Designing a minibinder against a four helix bundle protein

The target is a four helix bundle protein from Bacteria candidate phyla.

Target sequence: MLIKDFTDILAWQKAQSLAVSVITMLGKNDDITLKYEIIKAALSVPSAIAAGFERRSQGEFKEFLYLAKAKASEVRTLLLVAKDIQEIDQSTCDDLMSQVEDVSKLTYGFIKTFIDKDKKKKTTEAVA

Starting binder: SLEELERIYKEAMKYANPEEKEQADSLYREAKENYSDDDDDDDDDDSFYQYLFLFNQLSALRFLILKRQ

Backbone model:
């Protein structure tokens, strides 16, 4: 079965689940200073993957995957701040951090697939 | 390469539950259907692009299965 929609992409699915987890676990807590920054960064991850998929160029898709990875790192940073100022507990932080790590690794694995193809294509397209 | 595809398939199948086995089987079969027989780089771009997606999906599935262990 061919990949026809970004909702079929496992990296996107995990990124969507991360965003839902962030909203579910943090969204009703008004005592979290960085709540909206965390939610915005978390939503940016699946949005970047989806936007990249809708491009017809693998080079552009790779760039959006780098953006998604950067936004996942932003979520990690913000979660660590929220934990260090004691606005979220260790268990919540650990759960969300594990999900961030999964998303980051899946996104980077995707990037590497396109990097390896680009190197092979450039080598074989050399002309005398 | 098909060798790398087969390796990640076998790793996923070792620990997969029944639903994951069906998913890995489907991804593996479709990736092979989109792969060039000659190992040359003269593939149709659409077919090779689909192969890269399917390869990555199987690799991602393997990662998620192995992480559970």
């Amino acid at each position: 079965m061919l990949i026809k929609d970004f909702t079929d992409i496992l990296a996107w699915q995990k990124a969507q689940s991360l965003a839902v987890s962030v909203i579910t676990m943090l969204g009703k807590n008004d005592d979290i200073t960085l709540k909206y920054e965390i939610i915005k960064a978390a939503l940016s991850v699946p949005s970047a993957i989806a936007a990249g998929f809708e491009r017809r160029s693998q080079g552009e898709f790779k760039e959006f995957l780098y953006l998604a990875k950067a936004k996942a790192s932003e979520v990690r940073t913000l979660l660590l701040v929220a934990k260090d100022i004691q606005e979220i507990d260790q268990s919540t932080c650990d759960d969300l951090m594990s999900q961030v790590e999964d998303v980051s690794k899946l996104t980077y694995g995707f990037i590497k697939t396109f990097i390896d193809k680009d190197k092979k294509k450039k080598t074989t397209e050399a002309v005398a | 390469s098909l060798e790398e595809l087969e390796r990640i398939y076998k790793e996923a199948m070792k620990y997969a539950n029944p639903e994951e086995k069906e998913q890995a089987d489907s991804l593996y079969r479709e990736a092979k259907e989109n792969y060039s027989d000659d190992d040359d780089d003269d593939d149709d771009d659409d077919s090779f692009y689909q192969y890269l997606f399917l390869f990555n999906q199987l690799s991602a599935l393997r990662f998620l299965i192995l992480k559970r262990q």

All structures and binding outcomes here are computed predictions, not measurements.

The first trial makes Y49→R/F63→Y, both in the binder's third helix. With these in place, predicted binding is stronger than for the starting design. Y49 lay against target Q58 and F114, whereas arginine hydrogen bonds to the backbone of target F53. Y63 keeps the phenylalanine's packing against target D102, K105 and L106, and adds a hydrogen bond to D102, a natural partner for its hydroxyl. Either substitution could account for the gain, and both are carried forward.

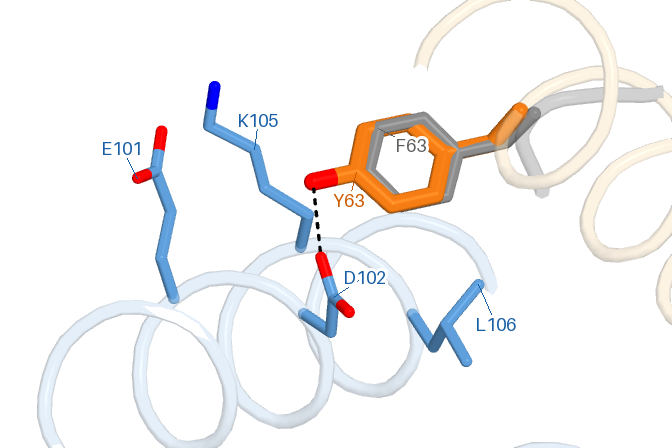
F63→Y beside target D102, K105 and L106, with the old side chain gray, the new one orange and target residues blue. These views use one predicted model apiece and draw its polar contacts as dashes; the description keeps to bonds found in a majority of the models.

The second trial makes E30→Q in the second helix. Modelled binding is on par with that of the best design so far. Both side chains touch target M1 and hydrogen bond to its backbone, so the charge seems dispensable. E30 stays.

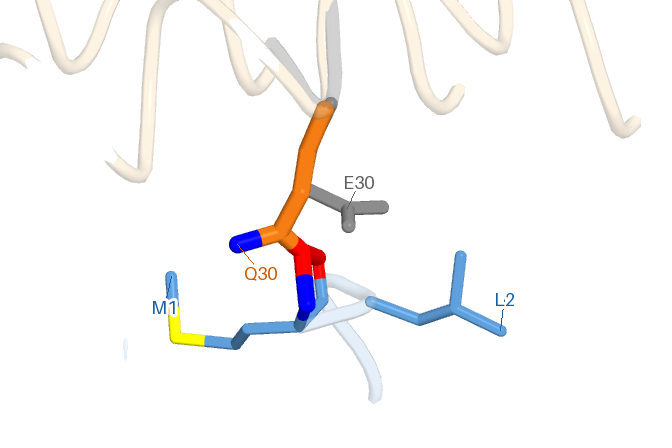
E30→Q near target M1 and L2.

The third trial makes F55→L/A60→L in the third helix. The computed verdict is greatly reduced binding. F55 only grazed target T113, and A60 sat against target L10; afterward, the binder cannot be placed with confidence. Leucine may crowd position 60, or the lost ring may have supported the binder's fold. The trial cannot separate these possibilities, and both substitutions are dropped.

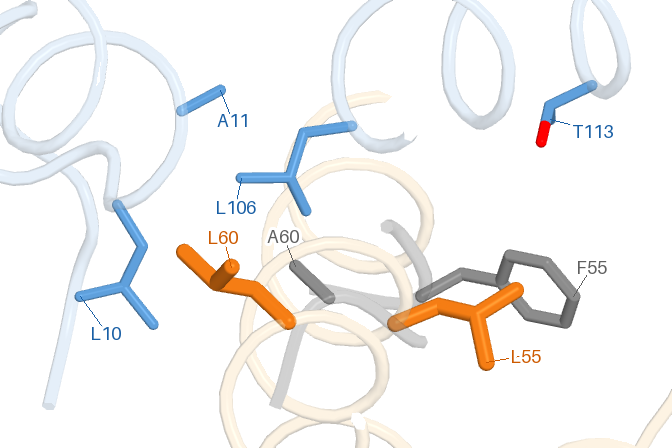
F55→L/A60→L with target L10, A11, L106 and T113.

The fourth trial makes F53→I in the binder's third helix, which is predicted to be beneficial. The phenylalanine nestled among target I3, F53, F61 and F110, and isoleucine retains all but F61. The contacts show no obvious gain, though a smaller, branched side chain may fit this hydrophobic patch more comfortably. I53 is kept.

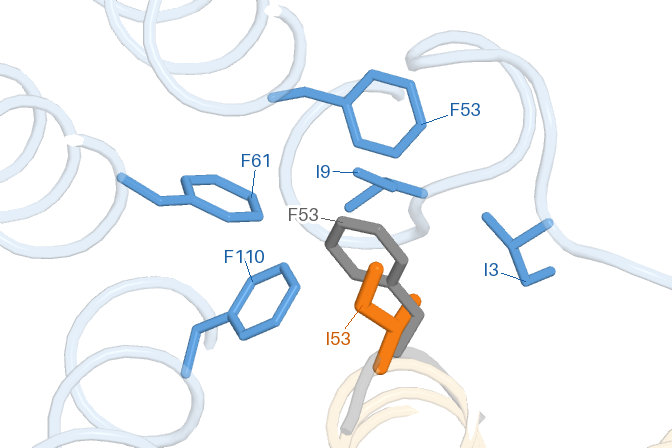
Binder F53→I among target I3, I9, F53, F61 and F110.

The fifth trial makes D40→P in a binder loop. With it in place, predicted binding is about the same as for the best design so far. Proline removes a charge and restricts the backbone, but neither residue touches the target consistently. D40 stays.

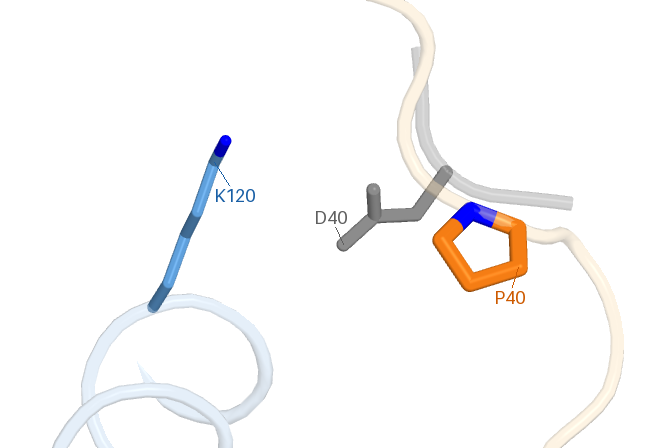
D40→P with target K120.

The sixth trial makes E30→Q/R49→L. Modelled binding is on par with that of the best design so far. Q30 now gives up target M1 and only brushes L2. R49 hydrogen bonded to the backbone of target F53 and R55, but sat near the like charge of target R56. Leucine instead packs against target R56, Q58 and F114, while binder N56 loses its hydrogen bond to target F110. Added packing and relief from repulsion may offset the lost bonds. Neither substitution is kept.

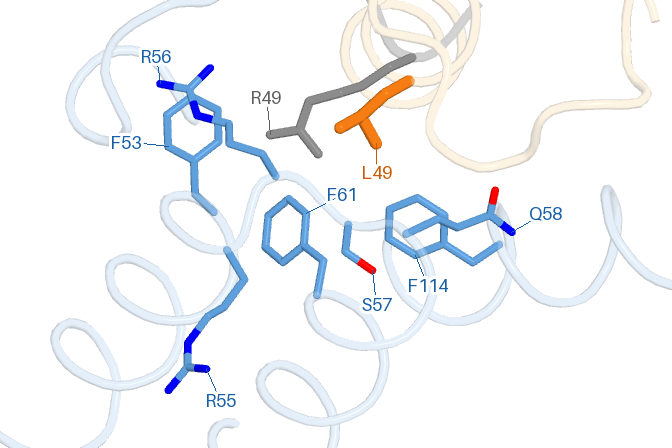
R49→L near target F53, R55, R56, Q58 and F114.

The seventh trial makes Q57→N in the third helix. The computed verdict is improved binding. Both amides hydrogen bond to the backbone of target D8 and L10, but the shorter one packs against L10 rather than I9. Binder N56 also gains a hydrogen bond to target T113, and binder A60 reaches target L106, suggesting that the helix settles more snugly. N57 is carried forward.

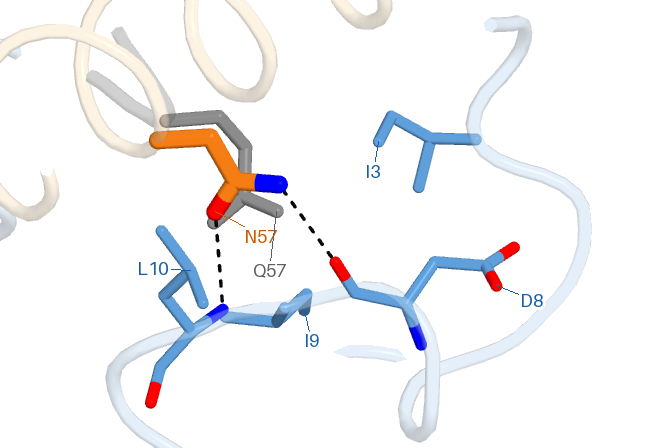
Q57→N beside target D8, I9 and L10.

The eighth trial makes L27→Y in the second helix, which is expected to benefit binding. Leucine had no lasting contact with the target, whereas the longer aromatic side chain reaches target L2 and L10. Covering these hydrophobic residues plausibly extends the interface. Y27 is kept.

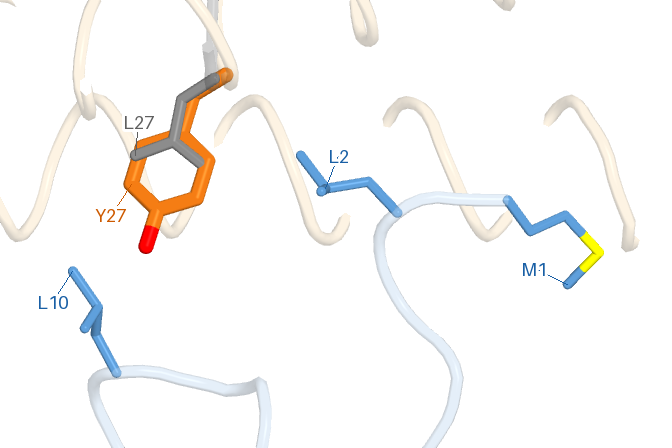
L27→Y with target M1, L2 and L10.

The ninth trial makes D40→P/N56→A. With these in place, predicted binding is weaker than for the best design so far. Position 40 remains out of contact and proline there was neutral earlier, which points to N56→A in the third helix. Alanine touches target F110 and T113 but cannot make the asparagine's hydrogen bond to the F110 backbone. The binder shifts, gaining contacts with target G109 and Q58, while Y27 leaves target L10 and R49 loses its bond to target R55. The amide probably helps hold the helix in position. Both substitutions are dropped.

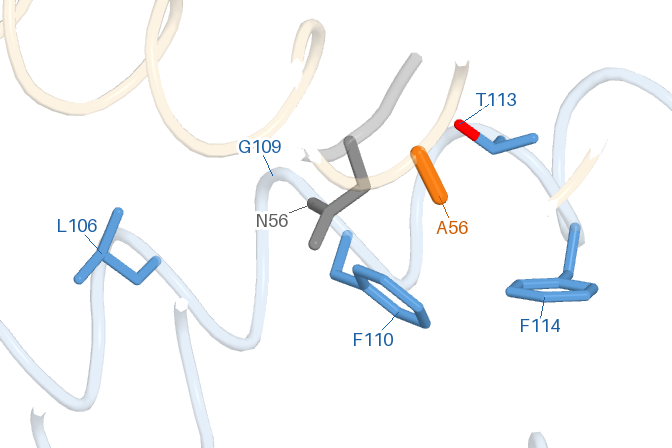
N56→A near target G109, F110 and T113.

The tenth trial makes F48→Y in the third helix. Modelled binding matches that of the best design so far. The ring trades target Q58 for K117, apparently an even exchange, and the hydroxyl finds no hydrogen bond partner on the target. F48 stays.

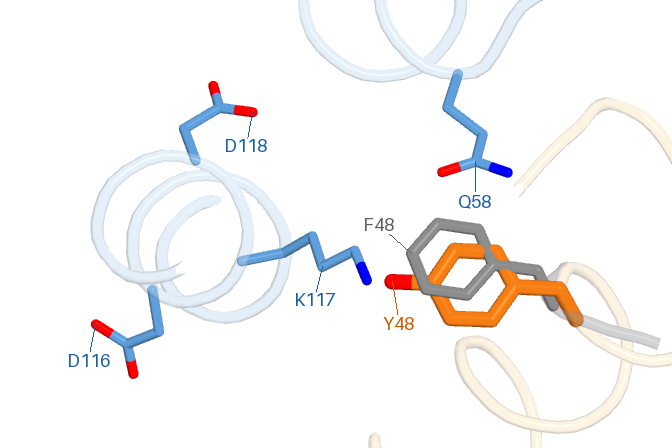
F48→Y with target Q58 and K117.

The eleventh trial makes Q50→I in the third helix. The computed verdict is reduced binding. Glutamine lay against target M1 and I3 and hydrogen bonded to the I3 backbone. Isoleucine only skims M1, and Y27 loses target L10, although binder E30 gains a bond to the backbone of target L2. Despite its hydrophobic neighbors, this site seems to need glutamine's reach and polar tip. Q50 stays.

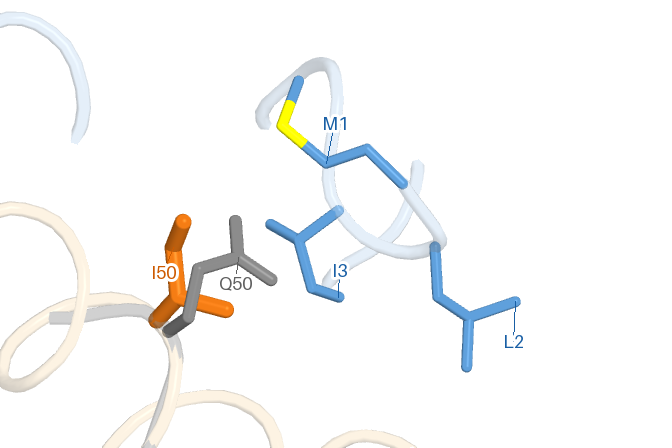
Q50→I beside target M1, L2 and I3.

The twelfth trial makes Q23→M in the second helix, which is predicted to be neutral. Glutamine made no steady contact, and methionine just brushes target L10, probably burying too little surface to matter. Q23 stays.

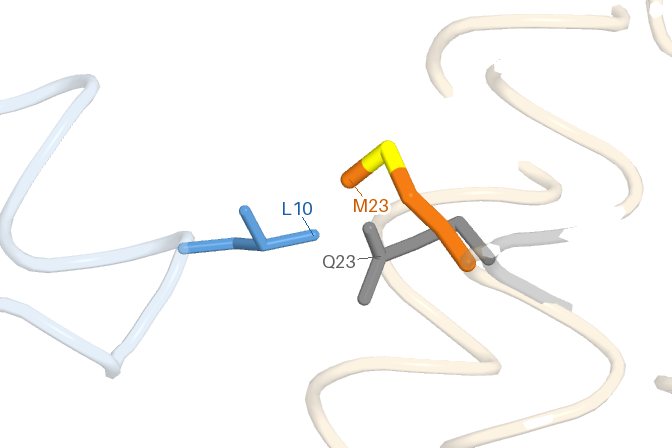
Q23→M near target L10.

The thirteenth trial makes L2→I/D37→N, in the binder's first helix and a loop, respectively. With these in place, expected binding is about the same as for the best design so far. Both substitutions are conservative, and neither position engages the target before or after. Neither is kept.

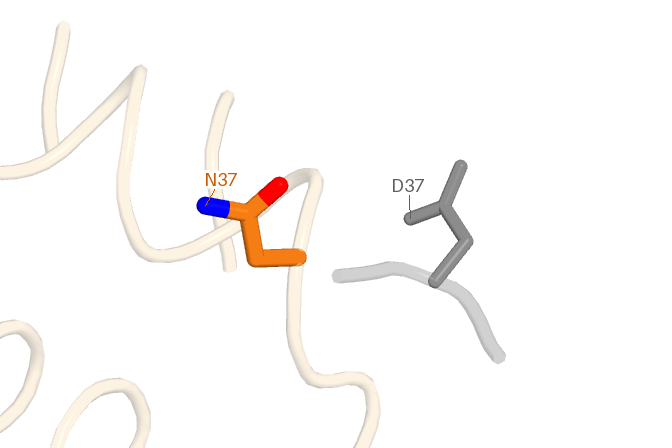
D37→N, with the old binder laid onto the new pose and no target residue close enough to draw.

The fourteenth trial makes D45→S/A60→K in the third helix. Modelled binding is worse than that of the best design so far. Position 45 only exchanges a glancing contact with target R56 for one with Q58. A60 fitted against target L10 and L106; lysine keeps L10 and hydrogen bonds to the backbone of target D8, but loses L106, and the binder sits differently. A long, charged side chain may not suit this hydrophobic spot, though the serine could also contribute. Both are dropped.

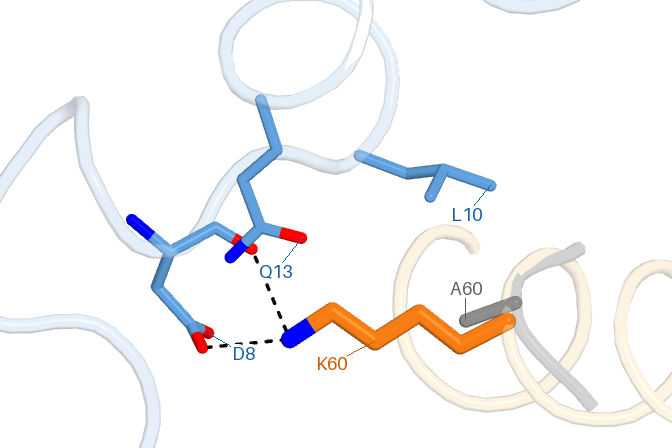
A60→K near target D8, L10 and Q13, with the old binder laid onto the new pose.

The fifteenth trial makes F55→Q in the third helix. The computed verdict is greatly reduced binding, with no reliable placement on the target. The phenylalanine's slight contact with target T113 does not explain so large a loss. The ring may instead stabilize the binder itself, which would also fit the result when leucine replaced it alongside A60→L. F55 stays.

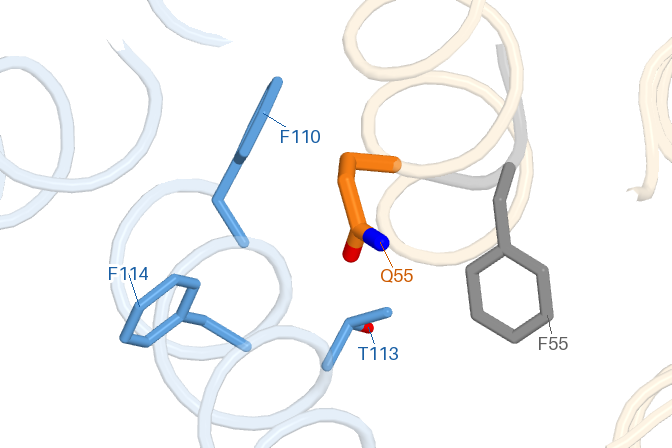
F55→Q with target F110, T113 and F114.

The sixteenth trial makes R49→N/L54→F in the third helix, a pair predicted to be strongly detrimental. R49 hydrogen bonded to the backbone of target F53 and R55 and packed against target F53 and F61. The shorter asparagine loses all of this and only grazes target Q58 and K117. At position 54, phenylalanine touches target M1 and I3, where leucine met L2 and I3, and the binder shifts. Lost reach at 49, added bulk at 54, or both may be responsible. Neither is kept.

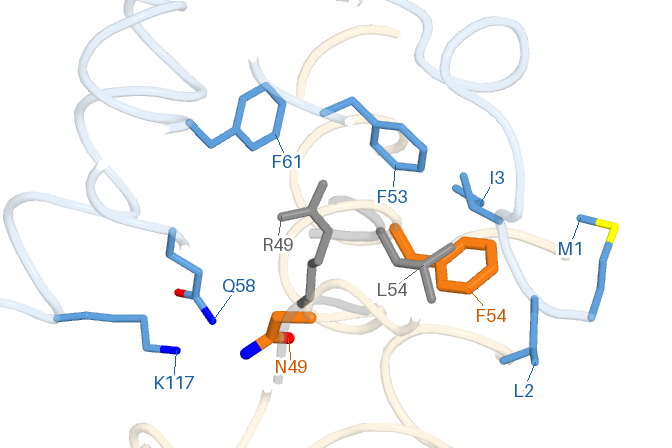
R49→N/L54→F with target M1, L2, I3, F53, Q58 and F61.

The best design overall comes from the eighth trial. It carries L27→Y/Y49→R/F53→I/Q57→N/F63→Y and is predicted to bind far better than the starting design, with a confidently modelled interface.

Final binder: SLEELERIYKEAMKYANPEEKEQADSYYREAKENYSDDDDDDDDDDSFRQYLILFNNLSALRYLILKRQ

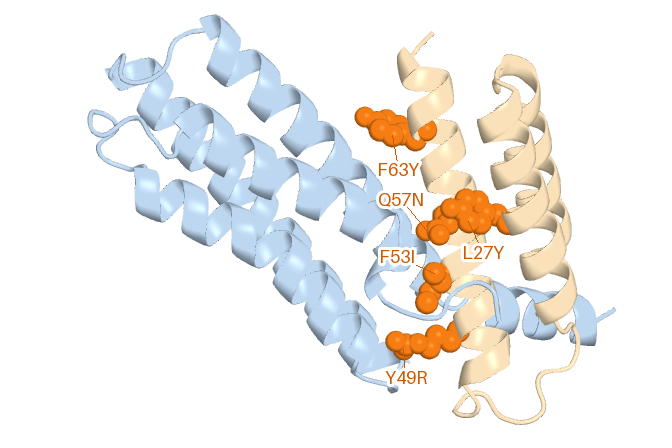
The final complex, with the target pale blue, the binder pale orange and side chains that differ from the start as orange spheres.

Against this target, the predictions favor an interface carried by the binder's third helix. At its center is a compact hydrophobic residue, I53, against target I3, I9, F53, F61 and F110. Binder L52 covers target T113 and F114, L54 covers L2 and I3, and a small A60 fits against L10 and L106. From the second helix, aromatic Y27 extends the packing to target L2 and L10.

Around this core, the predictions favor amides that reach the target's backbone: Q50 to I3, N56 to F110, and a short N57 to D8 and L10. Binder position 49 accepts arginine for hydrogen bonds or leucine for packing. Farther along, binder Y63 and K67 meet target D102 with a hydrogen bond and a salt bridge, respectively, although K67 is never varied.

The predictions argue against making binder positions 50 and 56 nonpolar, and against replacing F55 despite its slight contact with the target. Larger residues at 60, asparagine at 49 and phenylalanine at 54 also warrant caution, though each is tried only in a pair. The substitutions tried away from the interface offer no predicted gain.